# Editing a minibinder against a Bacteroidota diguanylate cyclase

The surface covered by this binder consisted of a strand of the target, the helices beside it and an acidic loop. The target was a diguanylate cyclase from Bacteroidota, possibly just one domain of it, and the binder was a 90-residue miniprotein.

Target sequence: MKSEQYKEALGQIETLIEEETDLIAGLSNIAAILHNSFKFWWTGFYLVKSENERDVLVVGPFQGPVACNRIQNGKGICGTAWKTKGTIIVDNVHEVENHIACSEESKSEIVVPLISDNVVVGVLDVDSERFSCFNEVDQQYLEQISQLITKKLWS

Starting binder: GEPAYELTYRAVVRRVDDATNYTFTITRDDGSRYRGPRSRRGGAPDPREHLVLVLETLLDAPVEEAREEPTDDDDVRVIVLRARKRRRRQ

Structure prediction before any mutation:
Amino acid sequence: MKSEQYKEALGQIETLIEEETDLIAGLSNIAAILHNSFKFWWTGFYLVKSENERDVLVVGPFQGPVACNRIQNGKGICGTAWKTKGTIIVDNVHEVENHIACSEESKSEIVVPLISDNVVVGVLDVDSERFSCFNEVDQQYLEQISQLITKKLWS
Amino acid sequence: GEPAYELTYRAVVRRVDDATNYTFTITRDDGSRYRGPRSRRGGAPDPREHLVLVLETLLDAPVEEAREEPTDDDDVRVIVLRARKRRRRQ
């Protein structure tokens, strides 16, 4: 079911990035694979960038509606995953005080940090227009995908 | 300042394979819920410290109390947390 869909998507991603060395090309197609395989409302990446002696998440490749360009450390669900270095699953984004409402249609969200050598280099962010869309199955596979991403594209 | 109110959360922390690999679920007394990360970090703080950081960040407010309740399962910890919030606009 969902785990079978993830296994298929993971296989596609493994094939895609086996020979890919460009970060933007890799991330763009990974976002497309995930987005199209599951019909998520938004699927994409934010990348940690240094701006004026400060780190900030800047939107990278994504599929879906227009998003926020920048997210501060510890702000919103993406900023929380960055700050805490852990996956965050929110069943109802409207109950999160720290939520950044880049889109009013998002109802639930999973954010997985991309970690290379114990440093968060970005986040994988997936949003759904349904409540409670994400659970441990999503976490398991999206964490595997994030590890594959950092192993291949950040090494 | 703003009128404040207390929110009580109950976190169930489950060890997965060792002390650094765990999951947690945070629920509020009214049944609303967050699910915390299943994450591993080399040199990570204990699960309680990580849980407090996650909750404080999501609430944008300090956790003023975290106390552990006894359990019958060595792989499960239950932590009750209290946070103090000001009234949200809207």
């Amino acid at each position: 079911m969902k785990s079978e869909q993830y296994k298929e998507a993971l296989g596609q991603i493994e094939t895609l990035i086996e020979e890919e060395t460009d970060l933007i090309a890799g991330l763009s197609n990974i976002a497309a694979i995930l987005h199209n395989s599951f019909k998520f409302w938004w699927t994409g990446f934010y990348l940690v960038k240094s701006e004026n002696e400060r780190d900030v998440l800047v939107v990278g490749p994504f599929q879906g509606p227009v998003a926020c360009n920048r997210i501060q450390n510890g702000k919103g669900i993406c900023g929380t995953a960055w700050k805490t270095k852990g996956t965050i699953i929110v069943d109802n984004v409207h109950e999160v005080e720290n939520h950044i409402a880049c889109s009013e249609e998002s109802k639930s969200e999973i954010v997985v940090p991309l970690i290379s050598d114990n440093v968060v280099v970005g986040v994988l962010d997936v949003d759904s227009e349904r409540f409670s869309c994400f659970n441990e199955v999503d976490q398991q596979y999206l964490e595997q995908i994030s590890q594959l991403i950092t192993k291949k594209l950040w090494s | 300042g703003e009128p404040a109110y207390e929110l009580t959360y109950r976190a169930v922390v489950r060890r997965v394979d060792d002390a650094t690999n765990y999951t947690f679920t945070i629920t509020r007394d009214d049944g609303s819920r967050y699910r915390g990360p299943r994450s591993r970090r080399g040199g990570a703080p204990d699960p309680r410290e990580h849980l407090v950081l996650v909750l404080e960040t999501l609430l944008d407010a300090p956790v003023e109390e975290a106390r552990e309740e006894p359990t019958d399962d060595d792989d499960v910890r239950v932590i009750v947390l209290r946070a103090r919030k000001r009234r949200r606009r809207q």

All structures and binding effects here were computed, and only experiments could confirm them. In each round, a script edited the best design so far, called the template.

## Strand 3 and its neighbors

Round 1 tried Ser32Ala/Ser39Lys in the binder's third strand, where Ser32 grazed the target's Glu95 and Ser39 grazed its Thr87. Carrying these edits, the binder was predicted to be severely impaired in binding. It could not be placed reliably on the target, a result that two such faint contacts did not explain.

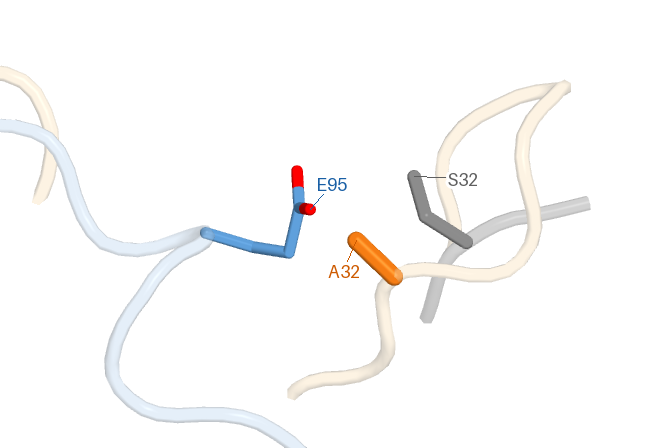
Ser32Ala near the target's Glu95, with the old side chain in gray, the new one in orange and target residues in blue. Each close-up shows one of several predicted models, with close polar atoms joined by dashes; a bond that most other predictions lack is treated as absent in the text.

Round 2 tried Pro37Ser/Thr57Leu. Pro37, in strand 3, rested against the target's Gly86 and Thr87. Thr57, in helix 1, lay against the target's Gly74 and Thr80, with its backbone hydrogen-bonded to Asn98 of the target. The edited form was predicted to perform far better than the template and replaced it.

The pose shifted. Ser37 paired backbone to backbone with the target's Thr87 and hydrogen-bonded to its Glu143, while Leu57 kept the threonine's contacts and also reached the target's Lys83. Elsewhere, binder Arg35 gained a salt bridge to target Glu136, and binder His50 lost its bond to target Thr84. Proline has no backbone NH, so serine plausibly improved strand pairing, while leucine offered more nonpolar surface. Their shares of the gain could not be separated.

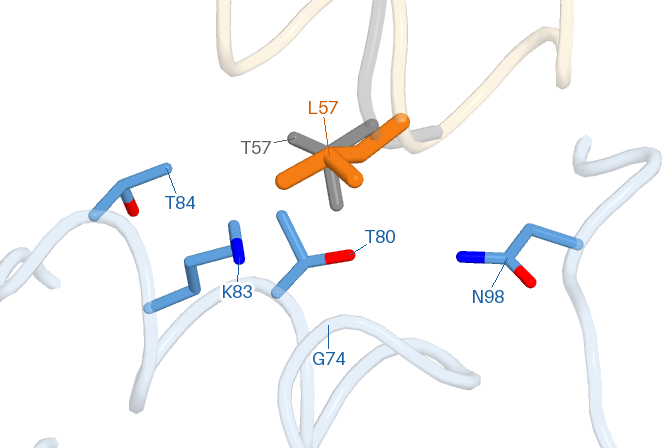
Thr57Leu among the target's Gly74, Thr80, Lys83, Thr84 and Asn98.

Round 3 tried Phe24Met/Arg35Gln. Phe24, in strand 2, only brushed the target's Thr87 and Ile88. Arg35 paired with the backbone of the target's Ile89, leaned on Ile89 and Asn135, formed salt bridges with Asp91 and Glu136, and hydrogen-bonded to the Phe134 backbone. The edits likely disfavored complex formation, and strongly so in the prediction. Gln35 kept only the Ile89 contacts, and Met24 had no lasting contact. Removing a positive charge from this acidic patch was a plausible cause, though Phe24 may also have supported the binder's fold.

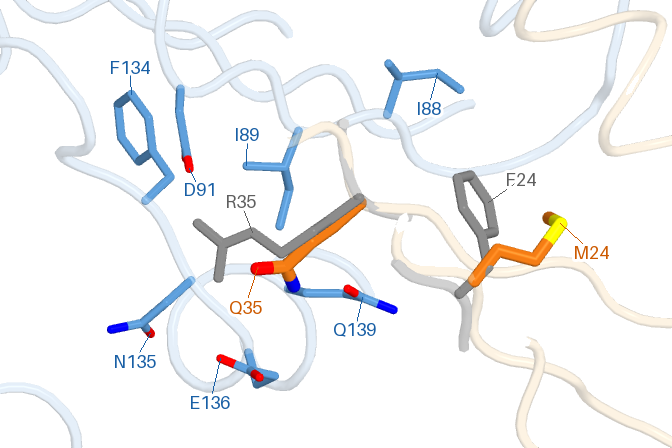
Arg35Gln and Phe24Met, with target residues including Ile89, Asp91, Phe134 and Glu136.

Round 4 tried Arg33Lys/Arg88Gln. Arg33, in strand 3, skimmed the target's Ile89, Asp91 and Glu95, and the binder's loop residue Arg88 formed a salt bridge with the target's Glu97. The computed consequence for complex formation was essentially no difference, so the template stayed. Lys33 made a backbone hydrogen bond to Glu95, and Gln88 hydrogen-bonded to Glu97. That salt bridge appeared replaceable by a neutral polar contact.

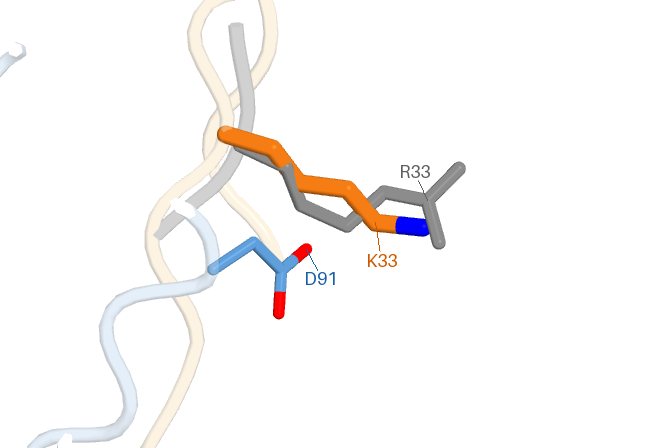
Arg33Lys beside the target's Asp91.

## Helix 1 and the strand pairing

Round 5 tried Leu57Ile/Leu58Val. Leu57 lay against the target's Gly74, Thr80 and Lys83. Leu58 contacted the target's Thr80 and Val96 and made backbone hydrogen bonds with its Glu97 and Asn98. By the prediction, these edits probably left the binder holding the target much less tightly. Ile57 preserved the leucine's contacts, but Val58 no longer reached Thr80, and binder Tyr34 stopped leaning on target Glu95. Valine's shorter reach may have mattered, as may the poorer fit of beta-branched residues in a helix.

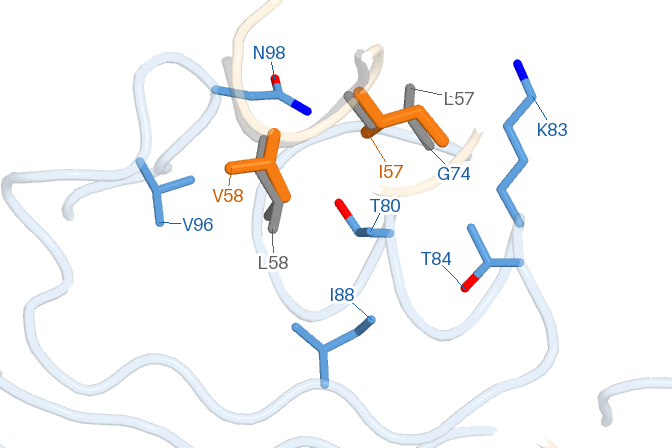
Leu57Ile and Leu58Val, with target residues including Thr80, Lys83, Val96 and Asn98.

Round 6 tried Phe24Leu/Leu57Gln, replacing the ring that brushed the target's Thr87 and Ile88 and the leucine that covered its Gly74, Thr80 and Lys83. In terms of predicted binding, this was a long step backward from the template. No dependable pose emerged. A polar amide may have suited the leucine's site poorly, but Phe24 had been replaced too, as in round 3.

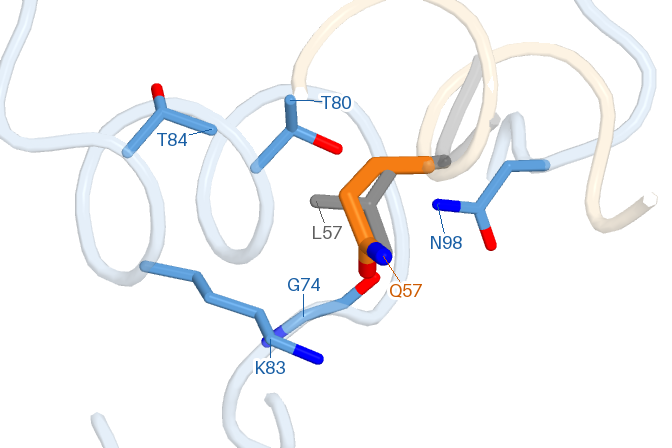
Leu57Gln with the target's Gly74, Thr80, Lys83, Thr84 and Asn98.

Round 7 tried Gly36Ile/Ser37His. Gly36 lightly touched the target's Thr87, Ile88, Ile89 and Gln139, while Ser37 bonded to its Thr87 backbone and Glu143. With these edits, modelled binding was greatly impaired relative to the template. His37 kept the backbone pairing and met Gln139 but lost the Glu143 bond, and Ile36 merely grazed Ile88. Binder Arg38 also came away from target Lys85. The paired strands may have left little room for bulky side chains.

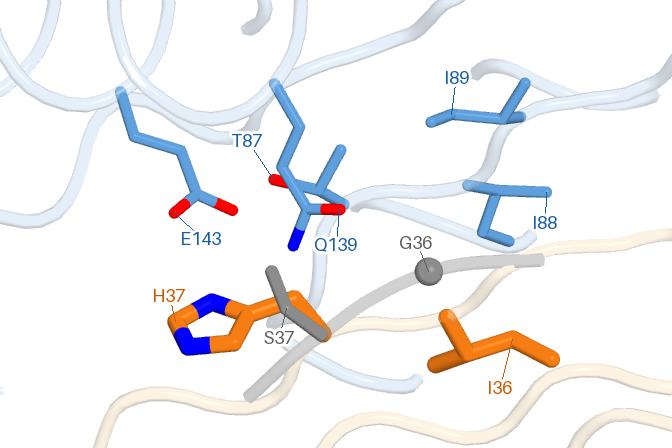
Ser37His and Gly36Ile with the target's Thr87, Ile88, Ile89, Gln139 and Glu143.

Round 8 tried Ser32Thr/Ser37Pro. Ser32 sat at the fringe of the target's Glu95, and Ser37 was bonded to its Thr87 and Glu143. This form was expected to perform far worse than the template. Its position on the target was uncertain. Restoring proline removed both the NH and the hydroxyl, a reasonable explanation for a loss, although the starting design had formed an interface with proline there.

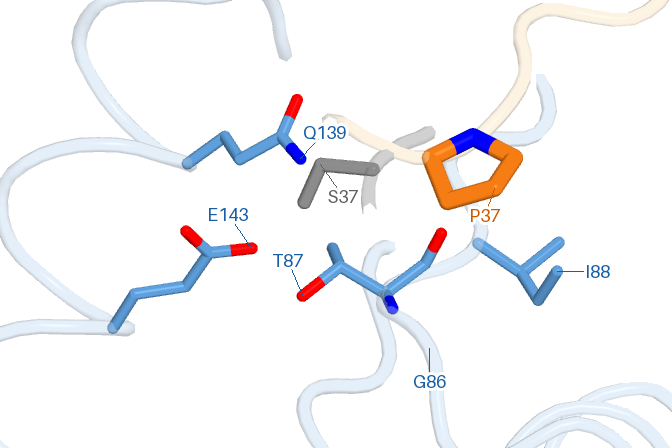
Ser37Pro with the target's Gly86, Thr87, Ile88, Gln139 and Glu143.

## The acidic patch and the loop after strand 3

Round 9 tried Arg35Lys/Ala44Glu. Arg35 engaged the target's Ile89, Asp91, Phe134, Asn135 and Glu136, whereas Ala44, in a loop, made no persistent contact. The pair likely favored complex formation, according to the prediction, and this design became the template.

Lys35 retained Ile89, the Asp91 salt bridge and the bond to the Phe134 backbone, but gave up Asn135 and Glu136. Glu44 stayed clear of the target. New hydrogen bonds linked binder Thr20 to target Glu143 and binder Ser37 to target Thr87. Taken with round 3, this suggested that a positive charge near Asp91 mattered more than arginine's extra contacts, though neither edit was tested alone.

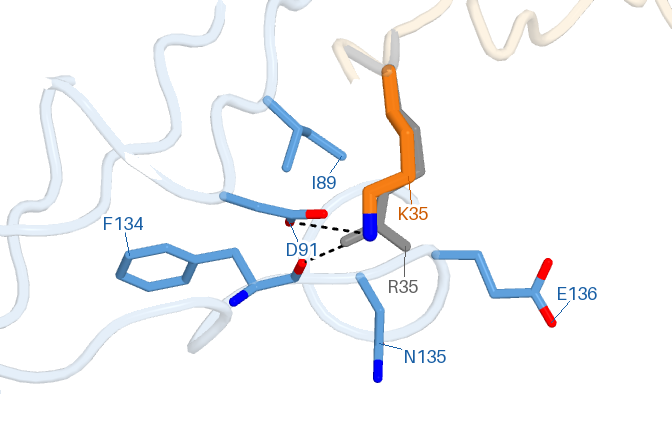
Arg35Lys with the target's Ile89, Asp91, Phe134, Asn135 and Glu136.

Round 10 tried Ser32Thr/Gly42Pro. Ser32 grazed the target's Glu95, and the backbone of loop residue Gly42 hydrogen-bonded to the target's Asn118. The predicted effect on complex formation was negligible, and the template was kept. Pro42 lost that contact, Thr32 brushed target Asp91, and binder Arg33 switched its salt bridge from Asp91 to Glu95. The hydrogen bonds gained in round 9 disappeared too, so they were probably not essential. Since Thr32 was tolerated here, proline became the likelier cause of the loss in round 8.

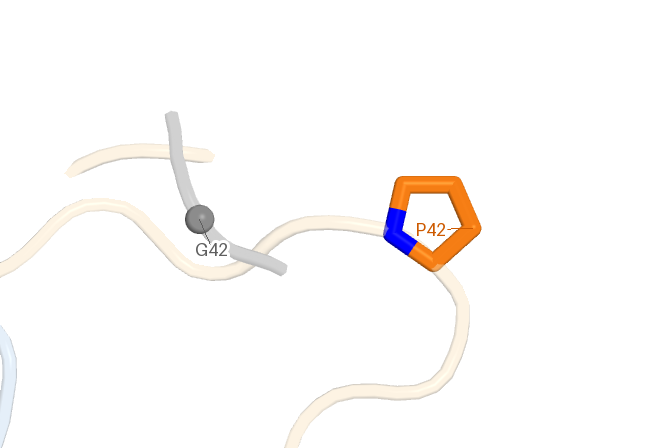
Gly42Pro, with the old binder superimposed on the new pose and no target residue near enough to draw.

Round 11 tried Lys35Arg/Leu57Asp. Lys35 held the target's Ile89, Asp91 and Phe134, and Leu57 covered its Gly74, Thr80 and Lys83. The edits probably left the binder attached far less tightly, as modelled. Arg35 recovered its earlier contacts, while Asp57 formed a salt bridge with Lys83 but lost Gly74. The bonds gained in round 9 were also absent. Arginine had served in an earlier template, so aspartate was the stronger suspect: an ion pair seemed a poor substitute for nonpolar packing.

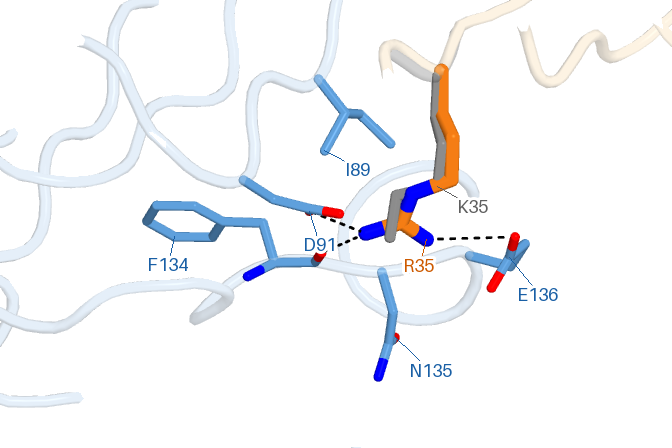
Lys35Arg with the target's Ile89, Asp91, Phe134, Asn135 and Glu136.

Round 12 tried Ser37Lys/Lys85Met. Ser37 hydrogen-bonded to the target's Thr87 and Glu143 and touched its Gln139. The binder's Lys85, in strand 5, formed a salt bridge with the target's Glu97. For predicted binding, this was a step backward from the template. Lys37 kept the backbone pairing and formed a salt bridge with Glu143, but Met85 only skimmed Glu97, and binder Arg38 lost its bond to the backbone of the target's Lys85. Either the added length at 37 or the missing charge at binder position 85 could have been responsible.

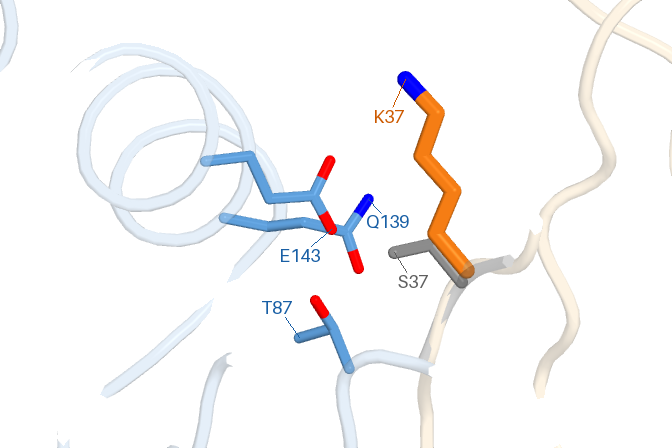
Ser37Lys with the target's Thr87, Gln139 and Glu143.

Round 13 tried Ser32Asn/Tyr34Ile. Ser32 lay just within reach of the target's Glu95, while Tyr34 rested on that residue and hydrogen-bonded to its backbone. Carrying both edits, the binder had impaired computed binding relative to the template. Asn32 settled against Glu95, but Ile34 lost it and made only slight contact with the target's Ile88 and Ile89. Isoleucine presumably lacked the reach and the hydroxyl needed to hold that loop.

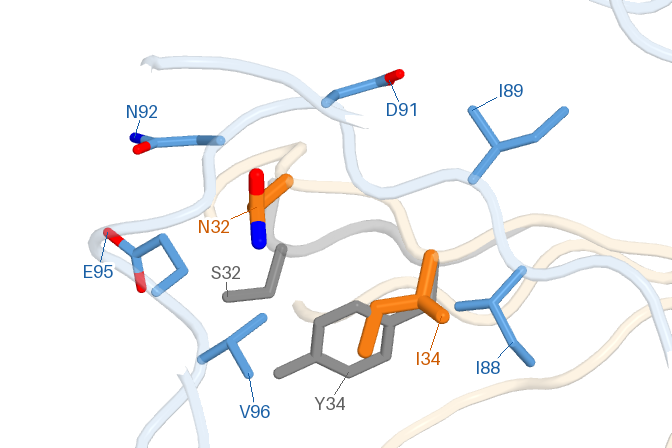
Tyr34Ile and Ser32Asn, with target residues including Ile88, Ile89, Asp91 and Glu95.

## Helix 1 and the target's acidic loop

Round 14 tried His50Glu/Leu58Tyr. His50 had only a glancing contact with the target's Thr84. Leu58 nestled against the target's Thr80, Ile88 and Val96, and bonded through its backbone to Glu97 and Asn98. This form was predicted to perform much worse than the template. No trustworthy pose was found. Tyrosine may have overfilled a site that valine had underfilled, though the new charge at 50 could also have contributed.

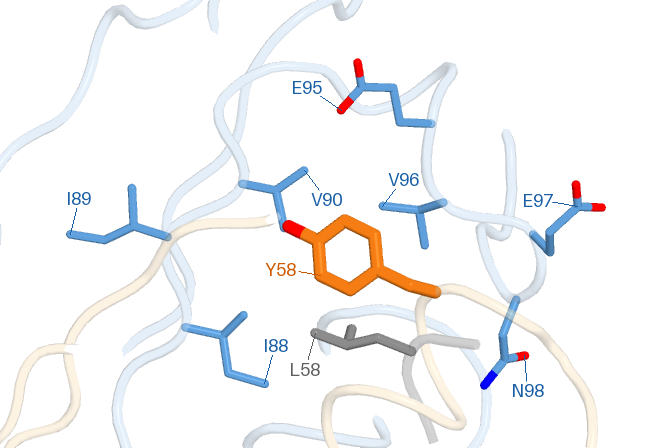
Leu58Tyr, with target residues including Ile88, Val96, Glu97 and Asn98.

Round 15 tried Arg41Lys/Leu57Glu. Loop residue Arg41 lay along the target's Ile115 and Gln147, hydrogen-bonding to the Ile115 backbone and to Thr150. Leu57 occupied its site over the target's Gly74, Thr80 and Lys83. The prediction was that these edits likely disfavored complex formation. Lys41 made no lasting contact, perhaps for want of arginine's broad hydrogen-bonding group. Glu57 formed a salt bridge with Lys83 but lost Gly74 and the backbone bond to target Asn98. As with aspartate, the ion pair seemed not to repay the losses.

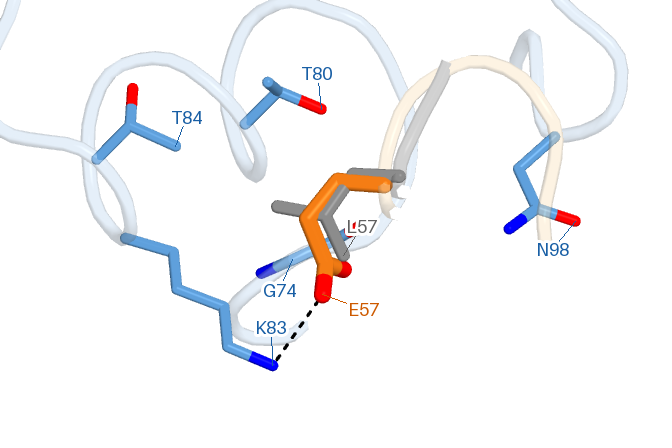
Leu57Glu with the target's Gly74, Thr80, Lys83, Thr84 and Asn98.

Round 16 tried Thr23Gly/Leu59Tyr. Thr23, in strand 2, brushed the target's Gln139, and Leu59, in helix 1, brushed its Glu97. The expected consequence for complex formation was a large loss. Gly23 had no lasting contact, and Tyr59 rested on target Val96. Binder Tyr34 lost its bond to target Glu95, and binder Thr20 and Arg33 lost theirs to target Glu143 and Asp91. The new ring may have disturbed its neighbors, or glycine may have loosened the binder's sheet.

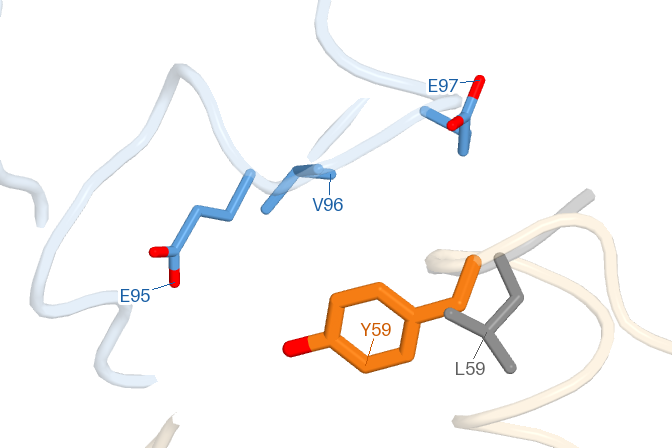
Leu59Tyr with the target's Glu95, Val96 and Glu97.

## The interface as a whole

The best design came from round 9 and carried Arg35Lys/Pro37Ser/Ala44Glu/Thr57Leu. It was predicted to bind far better than the starting design, with a confidently modelled interface.

Final binder: GEPAYELTYRAVVRRVDDATNYTFTITRDDGSRYKGSRSRRGGEPDPREHLVLVLELLLDAPVEEAREEPTDDDDVRVIVLRARKRRRRQ

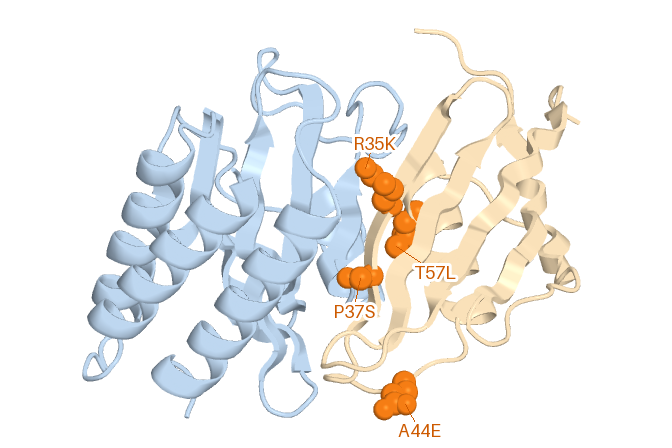
The final complex, with the target in pale blue, the binder in pale orange and side chains that differ from the start as orange spheres.

Every round changed two residues, so preferences at single positions remained inferences. The predictions favored a binder strand paired with the target's Thr87 and Ile89. Along it, they favored tyrosine at 34 to hold the target's Glu95, a positive residue at 35 (lysine in the best design) facing its Asp91, glycine at 36, and a small serine at 37 reaching its Glu143. In the helix, they favored leucine at 57 over the target's Gly74, Thr80 and Lys83, and leucine at 58 against its Thr80, Ile88 and Val96.

Binder Arg41, Lys85 and Phe24 looked worth keeping, while positions 33, 42 and 88 tolerated the changes tried. The predictions argued against proline at 37, bulk at 36 or 37, a neutral residue at 35, amide or acidic side chains at 57, and a smaller or larger residue at 58, even where an edit offered a new salt bridge.